Biochemist: The target is the DUF2019 domain-containing protein from Cohnella faecalis.

Target sequence: MRVIGADTLELVQKQINDFIDAAIQHGECTEIGNSKLGNKFYKKIMMSSEVIKSSEKGKEVFLELMKHPNISVRLWSASFAYQNNPIEAEQVLQDIIGIKKSLVSFTAEITLNELKSGRLLM

Starting nanobody, numbered sequentially along the chain: QVQLVESGGGLVQPGGSLRLSCVDSRSIISFYITNWYRQAPGKERELVAALAPNGSTRYADSVKGRFTISRDNAKNTVYLQMRDLKPEDTAVYYCNLYDNNGRYVDPWGQGTQVTVSS

Predicted complex (target, then binder):
């Protein structure tokens, strides 16, 4: 995996873009209960996150994405950032929990509880 | 066999009550978030109620105070108790399971029809 830095950066950036798109669409599927399509985007999130986590800047990527305007992107990014940055990730999840209009915000409460207990590892 | 089965729908007069059931034969329903959604003709599907493994609940504003979601672990069943039903509650009601890792447990059921009319 020792490629030219510019090529590596382009590959990681594509995965970041794919992660963002998939997280947005997964959140929309969650709100309407489209389980089959939602699980398709779940798989895309997991695939893209694996590449991002393996990159040298993966920790920084998830930290930055915790500031994204889309609630689902923030939720997923905080989940992936929790192990290395639990204080900041928990604050982001708590802010999402305060948003009362959606199922995505409800799942943030459950996600935070599972992360704190160690039952969920990202 | 991984299928959820919705039941308990029917025709009822305004002000009436129905209790919907979401049954899971796999004995795993208590480990997931159980969601009830509904879809009325010509409208988008919307969340009605959710029940988390820790007992937390959430309700759509349009049903708060009238609907109650609950779980009976011994029967592997989540209930949606609907009271004071109104014509606008007419819809097909669906349940599904959602894990804490953002994944739905497939398959989807066919739903159960609730019709509120005089």
């Amino acid at each position: 995996m020792r490629v030219i830095g510019a090529d590596t950066l382009e590959l990681v950036q594509k995965q970041i873009n794919d992660f963002i798109d998939a997280a947005i669409q997964h959140g929309e599927c969650t709100e309407i209960g489209n389980s089959k399509l939602g699980n398709k985007f779940y798989k895309k999130i997991m695939m893209s996150s694996e590449v991002i986590k393996s990159s040298e800047k993966g920790k920084e990527v998830f930290l930055e994405l915790m500031k994204h305007p889309n609630i689902s992107v923030r939720l997923w990014s905080a989940s992936f950032a929790y192990q290395n940055n639990p204080i900041e990730a928990e604050q982001v999840l708590q802010d999402i929990i305060g948003i009362k209009k959606s199922l995505v915000s409800f799942t943030a409460e459950i996600t935070l509880n599972e992360l704190k207990s160690g039952r969920l590892l990202m | 066999q991984v299928q959820l089965v919705e039941s308990g729908g029917g025709l009822v007069q305004p002000g009436g009550s129905l209790r919907l059931s979401c049954v899971d034969s796999r004995s795993i329903i208590s480990f997931y978030i159980t969601n009830w959604y509904r879809q009325a003709p010509g409208k988008e599907r919307e969340l009605v109620a959710a029940l988390a493994p820790n007992g937390s609940t959430r309700y759509a504003d349009s049903v708060k105070g009238r609907f109650t979601i609950s779980r009976d672990n011994a029967k592997n069943t989540v209930y949606l108790q609907m009271r004071d039903l109104k014509p606008e509650d007419t819809a097909v009601y669906y349940c599904n399971l959602y894990d804490n890792n953002g994944r739905y447990v497939d398959p989807w059921g066919q739903g159960t029809q609730v019709t509120v009319s005089s």

Structural biologist: All structures and binding outcomes here are computed rather than measured.

Biochemist: The first round is Y98L+R103K, in the binder's CDR3. Tyr98 hydrogen-bonds to target Thr30 and touches Thr107, while Arg103 rests against target Tyr42. How would this fare against the starting design?

Structural biologist: Far better, by prediction, so it becomes the template for subsequent substitutions. Lys103 keeps the Tyr42 contact, Leu98 only grazes Thr30 and Thr107, and binder Ile33 now reaches Thr107. Removing the ring may relieve crowding, but neither substitution can be credited alone.

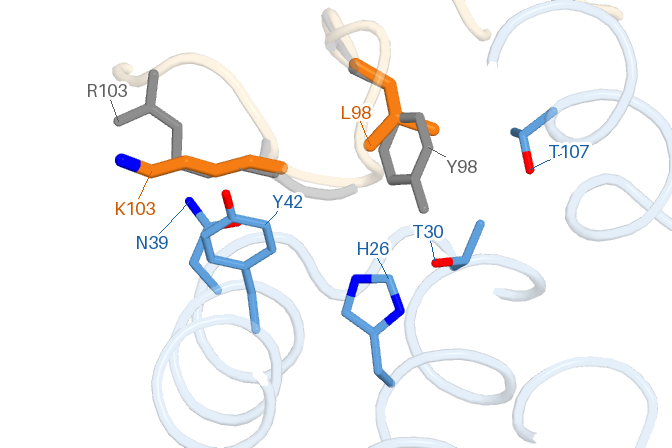
Y98L+R103K near target Thr30, Tyr42 and Thr107, with old side chains gray, new ones orange and target residues blue. These views use one predicted model apiece and draw its polar contacts as dashes; the text follows the consensus of the predictions, so the two can differ.

Biochemist: Ser56 in CDR2 touches target Phe106. Tyr104 in CDR3 lies against target Gly33 and Ser35 and hydrogen-bonds to the Thr30 backbone. With S56A+Y104L, would binding remain the same?

Structural biologist: No, it is predicted to fall sharply. Ala56 still meets Phe106, but Leu104 loses Gly33 and the Thr30 bond. The missing ring is a plausible cause, though the pair leaves that open.

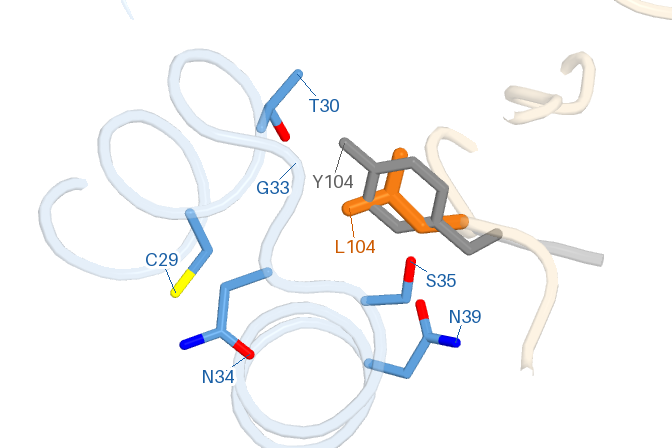
Y104L beside target Thr30, Gly33, Ser35 and Asn39.

Biochemist: Asn100 in CDR3 hydrogen-bonds to target Glu114. Would N100F be a gain or a loss?

Structural biologist: A large predicted loss. Phe100 touches target Glu114 and Leu120 and keeps a backbone bond to Thr111, but cannot donate a hydrogen bond to the carboxylate. Glu114 probably needs a polar partner.

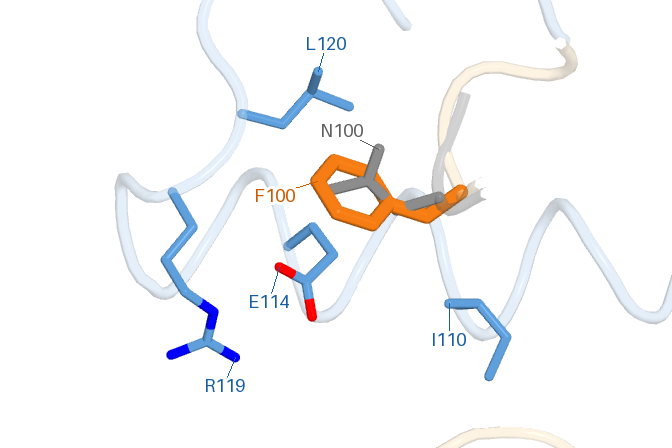
N100F beside target Glu114 and Leu120.

Biochemist: In CDR1, Ile33 sits against target Phe106, Thr107 and Ile110, and Asn35 grazes target Leu103. Is the effect of I33Y+N35L on affinity positive, negative or null?

Structural biologist: Strongly negative in the model. Tyr33 adds a hydrogen bond to the Thr107 backbone and Leu35 meets Leu103, while binder Ala52 loses Ile110. The added bulk may disturb the fit along this target helix.

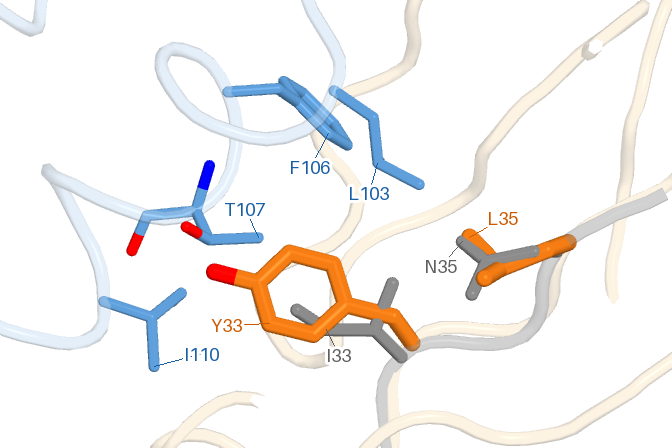
I33Y+N35L facing target Leu103, Phe106, Thr107 and Ile110.

Biochemist: Were the binder to carry S56F, replacing the serine against target Phe106, how would it fare?

Structural biologist: Likely worse than the template. Phe56 touches both Phe106 and target Glu109, but a rigid aromatic ring may sit poorly beside that charged group.

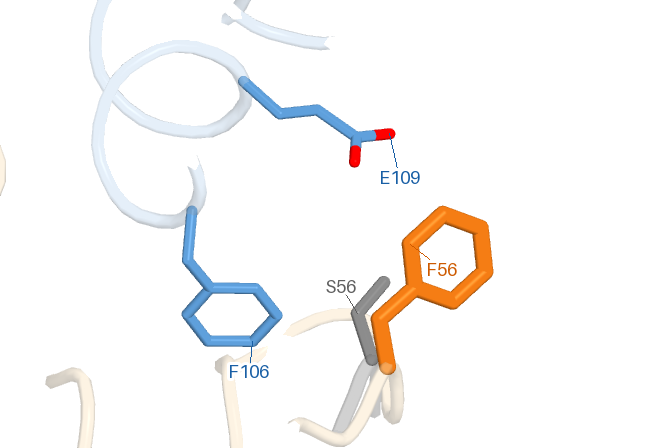
S56F beside target Phe106 and Glu109.

Biochemist: Y104F removes the binder hydroxyl that bonds to the backbone of target Thr30. If that were the only difference, would binding stay the same?

Structural biologist: No, it is predicted to increase, and this becomes the template. Phe104 lies against target Thr30, Gly33 and Ser35 and retains its backbone bond to Asn39. Perhaps the hydroxyl's bond does not repay the cost of stripping away its water.

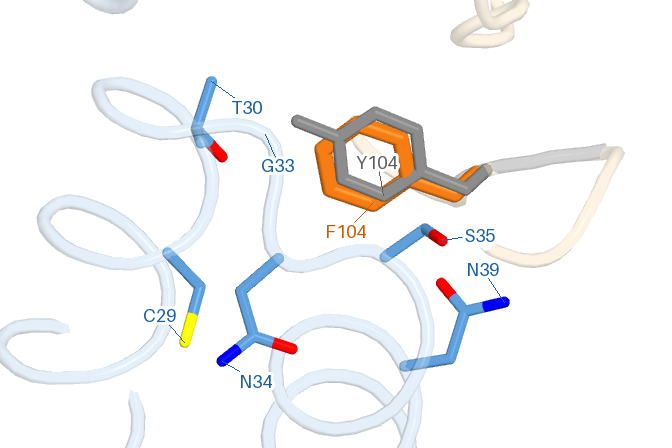
Y104F among target Thr30, Gly33, Ser35 and Asn39.

Biochemist: Binder Ser56 and Lys103 touch target Phe106 and Tyr42, respectively. Would S56L+K103S be a gain or a loss?

Structural biologist: A large loss, as computed. Both contacts persist and Leu56 adds target Glu109, but binder Asn100 loses its backbone bond to target Thr111. CDR3 may shift, though the blame cannot be assigned to either substitution.

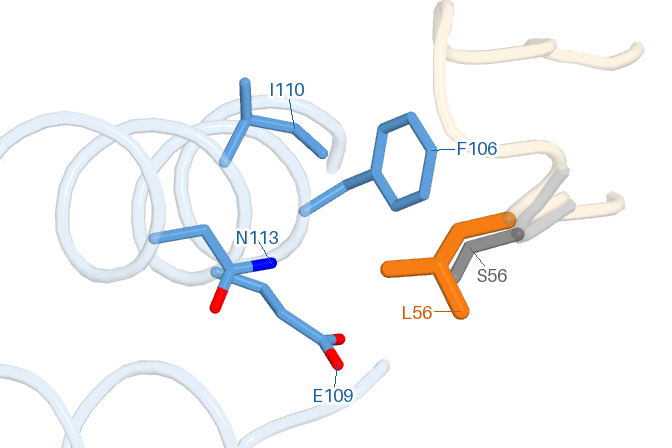
S56L near target Phe106, Glu109 and Ile110.

Biochemist: Asn101 in CDR3 contacts target Trp76, Leu120 and Met122. Is the effect of N101S positive, negative or null?

Structural biologist: About null by prediction, so the template stays. Ser101 trades those contacts for a hydrogen bond to target Tyr42, which may roughly compensate.

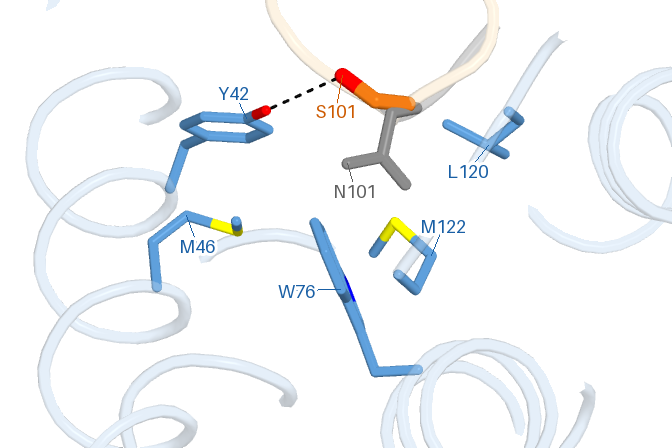
N101S among target Tyr42, Trp76, Leu120 and Met122.

Biochemist: How would the binder fare with I33T, shortening the side chain against target Phe106, Thr107 and Ile110?

Structural biologist: Likely on par with the template, which keeps Ile33. Thr33 only brushes Phe106 and Ile110, suggesting that close contact here contributes little.

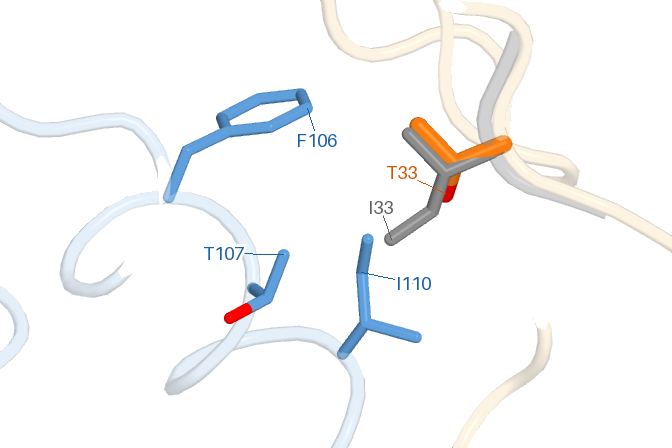
I33T facing target Phe106, Thr107 and Ile110.

Biochemist: Ala50 in CDR2 also meets target Phe106. With A50L alone, would binding hold steady?

Structural biologist: No, it is expected to drop steeply. Leu50 reaches target Leu103 as well as Phe106, but the space probably suits a methyl group and is too tight for leucine.

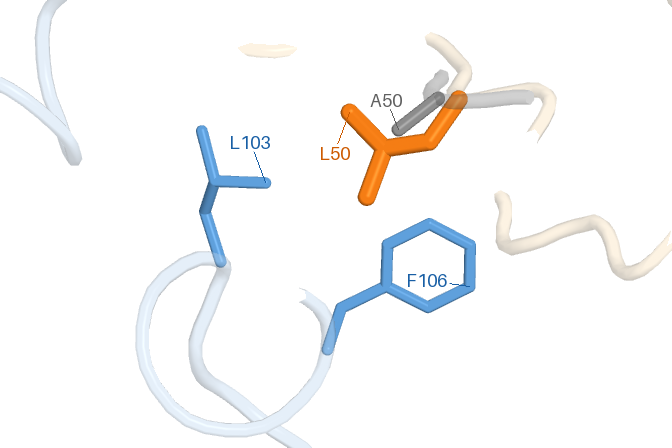
A50L beside target Leu103 and Phe106.

Biochemist: Binder Ser56 touches target Phe106, which its neighbor Thr57 only skims. Is S56T+T57I a gain or a loss?

Structural biologist: Neither, in the prediction, and the pair is not kept. Both new residues meet Phe106 much as the old ones do.

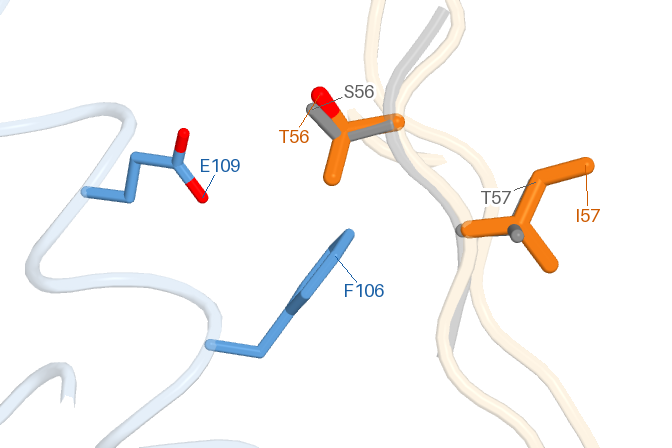
S56T+T57I near target Phe106 and Glu109.

Biochemist: Binder Asn35 grazes target Leu103, and binder Phe104 covers target Thr30, Gly33 and Ser35. What is the effect of N35Y+F104Y on affinity?

Structural biologist: Strongly negative, as modelled. Tyr35 leans on Leu103, while Tyr104 loses contact with Thr30 and Gly33. Restoring the hydroxyl probably costs something, and bulk at position 35 may add to it.

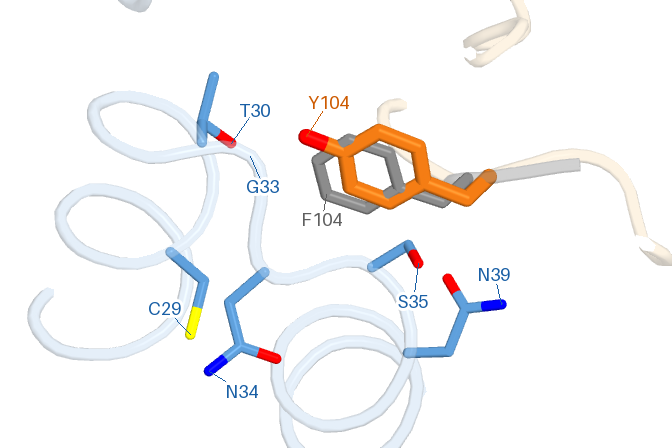
F104Y beside target Thr30, Gly33 and Ser35.

Biochemist: K103G+F104A strips back the binder side chains that meet target Tyr42 and the Thr30 patch. How would that compare?

Structural biologist: Likely far worse than the template. Gly103 hardly reaches Tyr42, Ala104 loses target Thr30 and Gly33, and binder Asn100 no longer bonds to target Glu114. Lost surface and a floppier loop could both contribute.

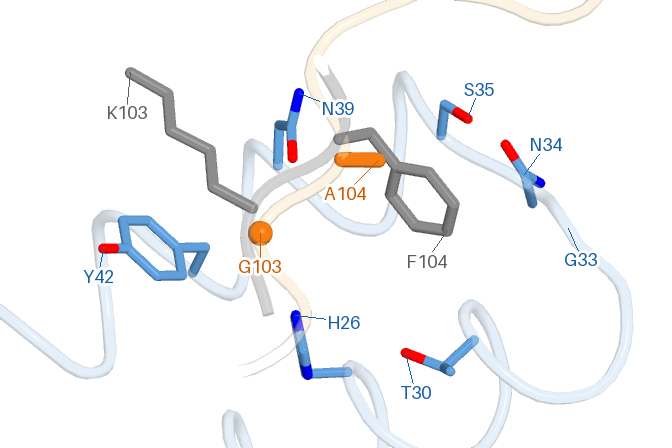
K103G+F104A near target Thr30, Ser35, Asn39 and Tyr42.

Biochemist: Binder Thr57 makes only glancing contact with target Phe106. Would T57V leave binding unchanged?

Structural biologist: Yes, predicted binding is about the same, and the template stands. Val57 is equally peripheral, so the threonine hydroxyl seems dispensable.

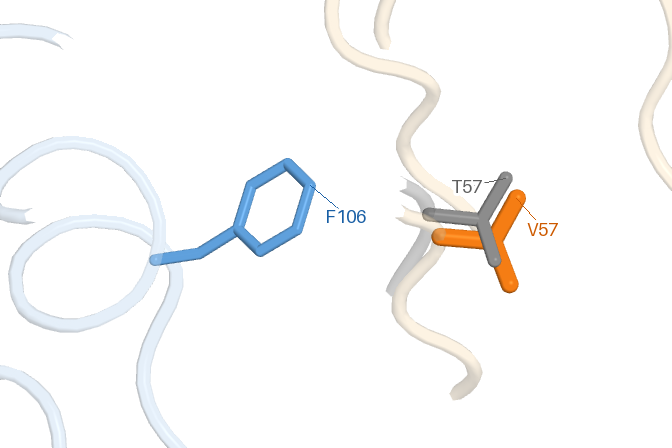
T57V near target Phe106.

Biochemist: Would K103Y+F104Y be a gain or a loss, replacing the lysine on target Tyr42 and the phenylalanine on target Thr30, Gly33 and Ser35?

Structural biologist: A large computed loss. Tyr103 adds contact with target Asn39, and Tyr104 bonds to the Thr30 backbone again. The contacts do not explain the drop, although it agrees with the preference for Phe104.

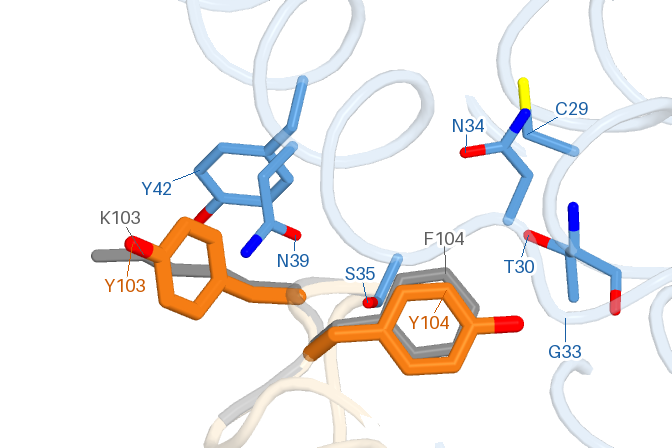
K103Y+F104Y near target Thr30, Asn39 and Tyr42.

Biochemist: Back at the binder serine against target Phe106, is the effect of S56M positive, negative or null?

Structural biologist: Essentially null in the model, so Ser56 stays. Met56 extends to target Glu109 and Ile110 without benefit. Its flexibility may let it fit where phenylalanine struggles.

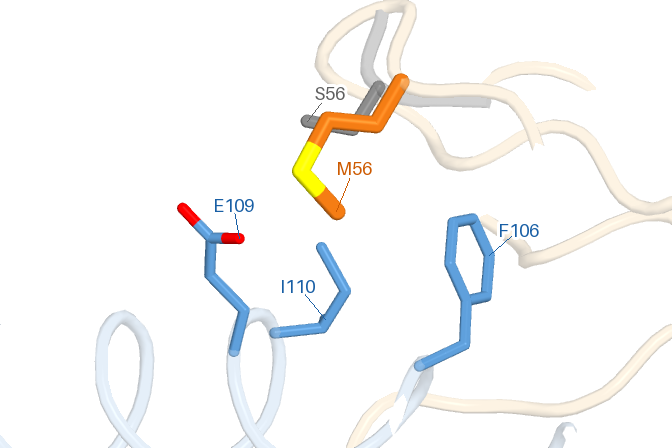
S56M beside target Phe106, Glu109 and Ile110.

Biochemist: How would the binder fare with F104L, giving up the ring against target Thr30, Gly33 and Ser35?

Structural biologist: Likely far worse. Leu104 loses Thr30 and the backbone bond to target Asn39. Hydrophobicity alone seems insufficient, and the flat ring may hold the loop in position.

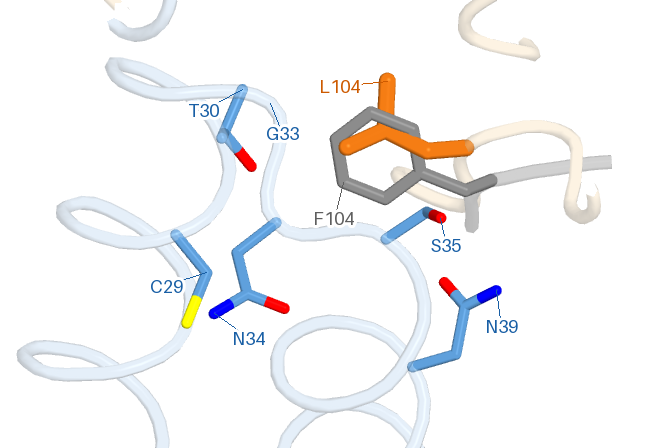
F104L among target Thr30, Gly33, Ser35 and Asn39.

Biochemist: Binder Thr57 skims target Phe106, and binder Lys103 rests on target Tyr42. With T57W+K103V, would binding remain the same?

Structural biologist: No, it is predicted to decrease. Those contacts survive, but binder Asn100 loses its bond to target Thr111, and binder Asn101 leaves target Trp76 and Met122. A branched valine might reshape CDR3, though Trp57 could also contribute.

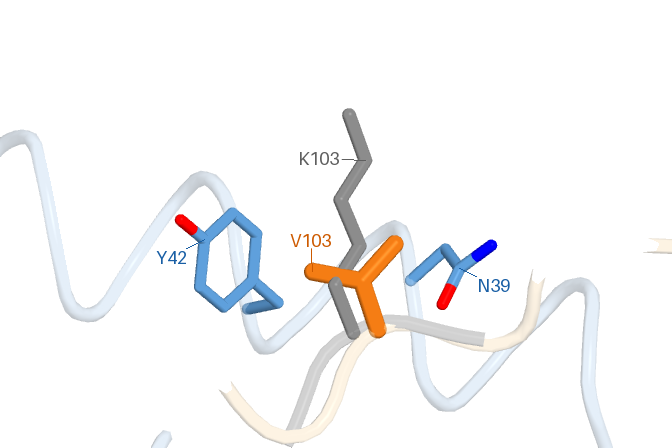
K103V beside target Asn39 and Tyr42.

Biochemist: Asn96 in CDR3 scarcely reaches target Gly33. Would N96F be a gain or a loss?

Structural biologist: Neither, by prediction, so it is not carried forward. Phe96 touches target Ser35, apparently to little net effect.

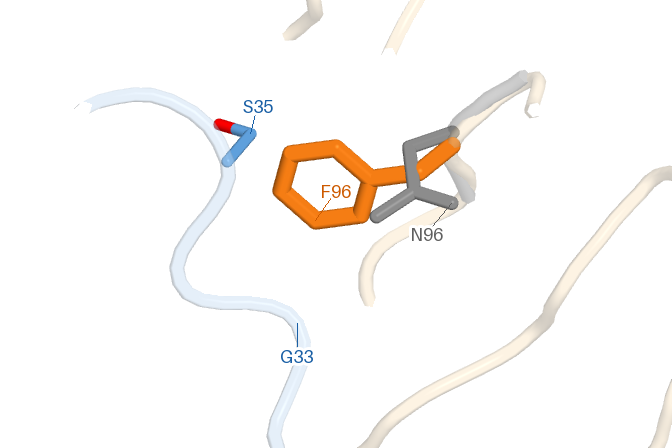
N96F near target Gly33 and Ser35.

Biochemist: Which design is best overall?

Structural biologist: The one carrying Y98L+R103K+Y104F. It is predicted to bind far better than the start, and its interface is modelled with confidence.

Final sequence: QVQLVESGGGLVQPGGSLRLSCVDSRSIISFYITNWYRQAPGKERELVAALAPNGSTRYADSVKGRFTISRDNAKNTVYLQMRDLKPEDTAVYYCNLLDNNGKFVDPWGQGTQVTVSS

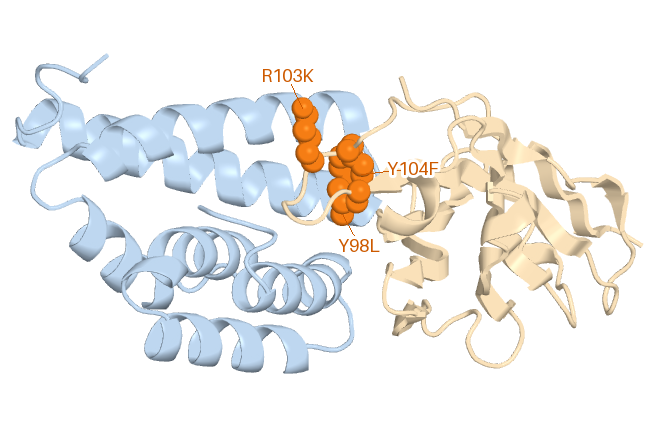
The final complex, with the target pale blue, the binder pale orange and the side chains changed by Y98L+R103K+Y104F as orange spheres.

Biochemist: So what does this target want from a binder?

Structural biologist: In CDR3, the predictions favor phenylalanine at 104 against target Thr30, Gly33 and Ser35, ahead of tyrosine and far ahead of leucine. They favor a hydrogen-bond donor such as Asn100 facing target Glu114. Binder Leu98 and Lys103 are favored as a pair, with the lysine lying on target Tyr42. Every later replacement of that lysine fares worse, but always alongside another substitution.

Along the target helix bearing Leu103, Phe106 and Ile110, they favor a small residue at binder position 50. Binder Tyr37 and Arg58 supply hydrogen bonds, and Asp61 forms a salt bridge with target Lys101, though no round tests their importance. The binder tolerates Thr33, Met56, Val57, Phe96 or Ser101 without predicted gain.

The predictions argue against leucine at 50, phenylalanine at 56 or 100, enlarging 33 and 35 together, and losing the ring at 104. Extra contacts often accompany weaker predicted binding, so fit appears to matter more than added bulk.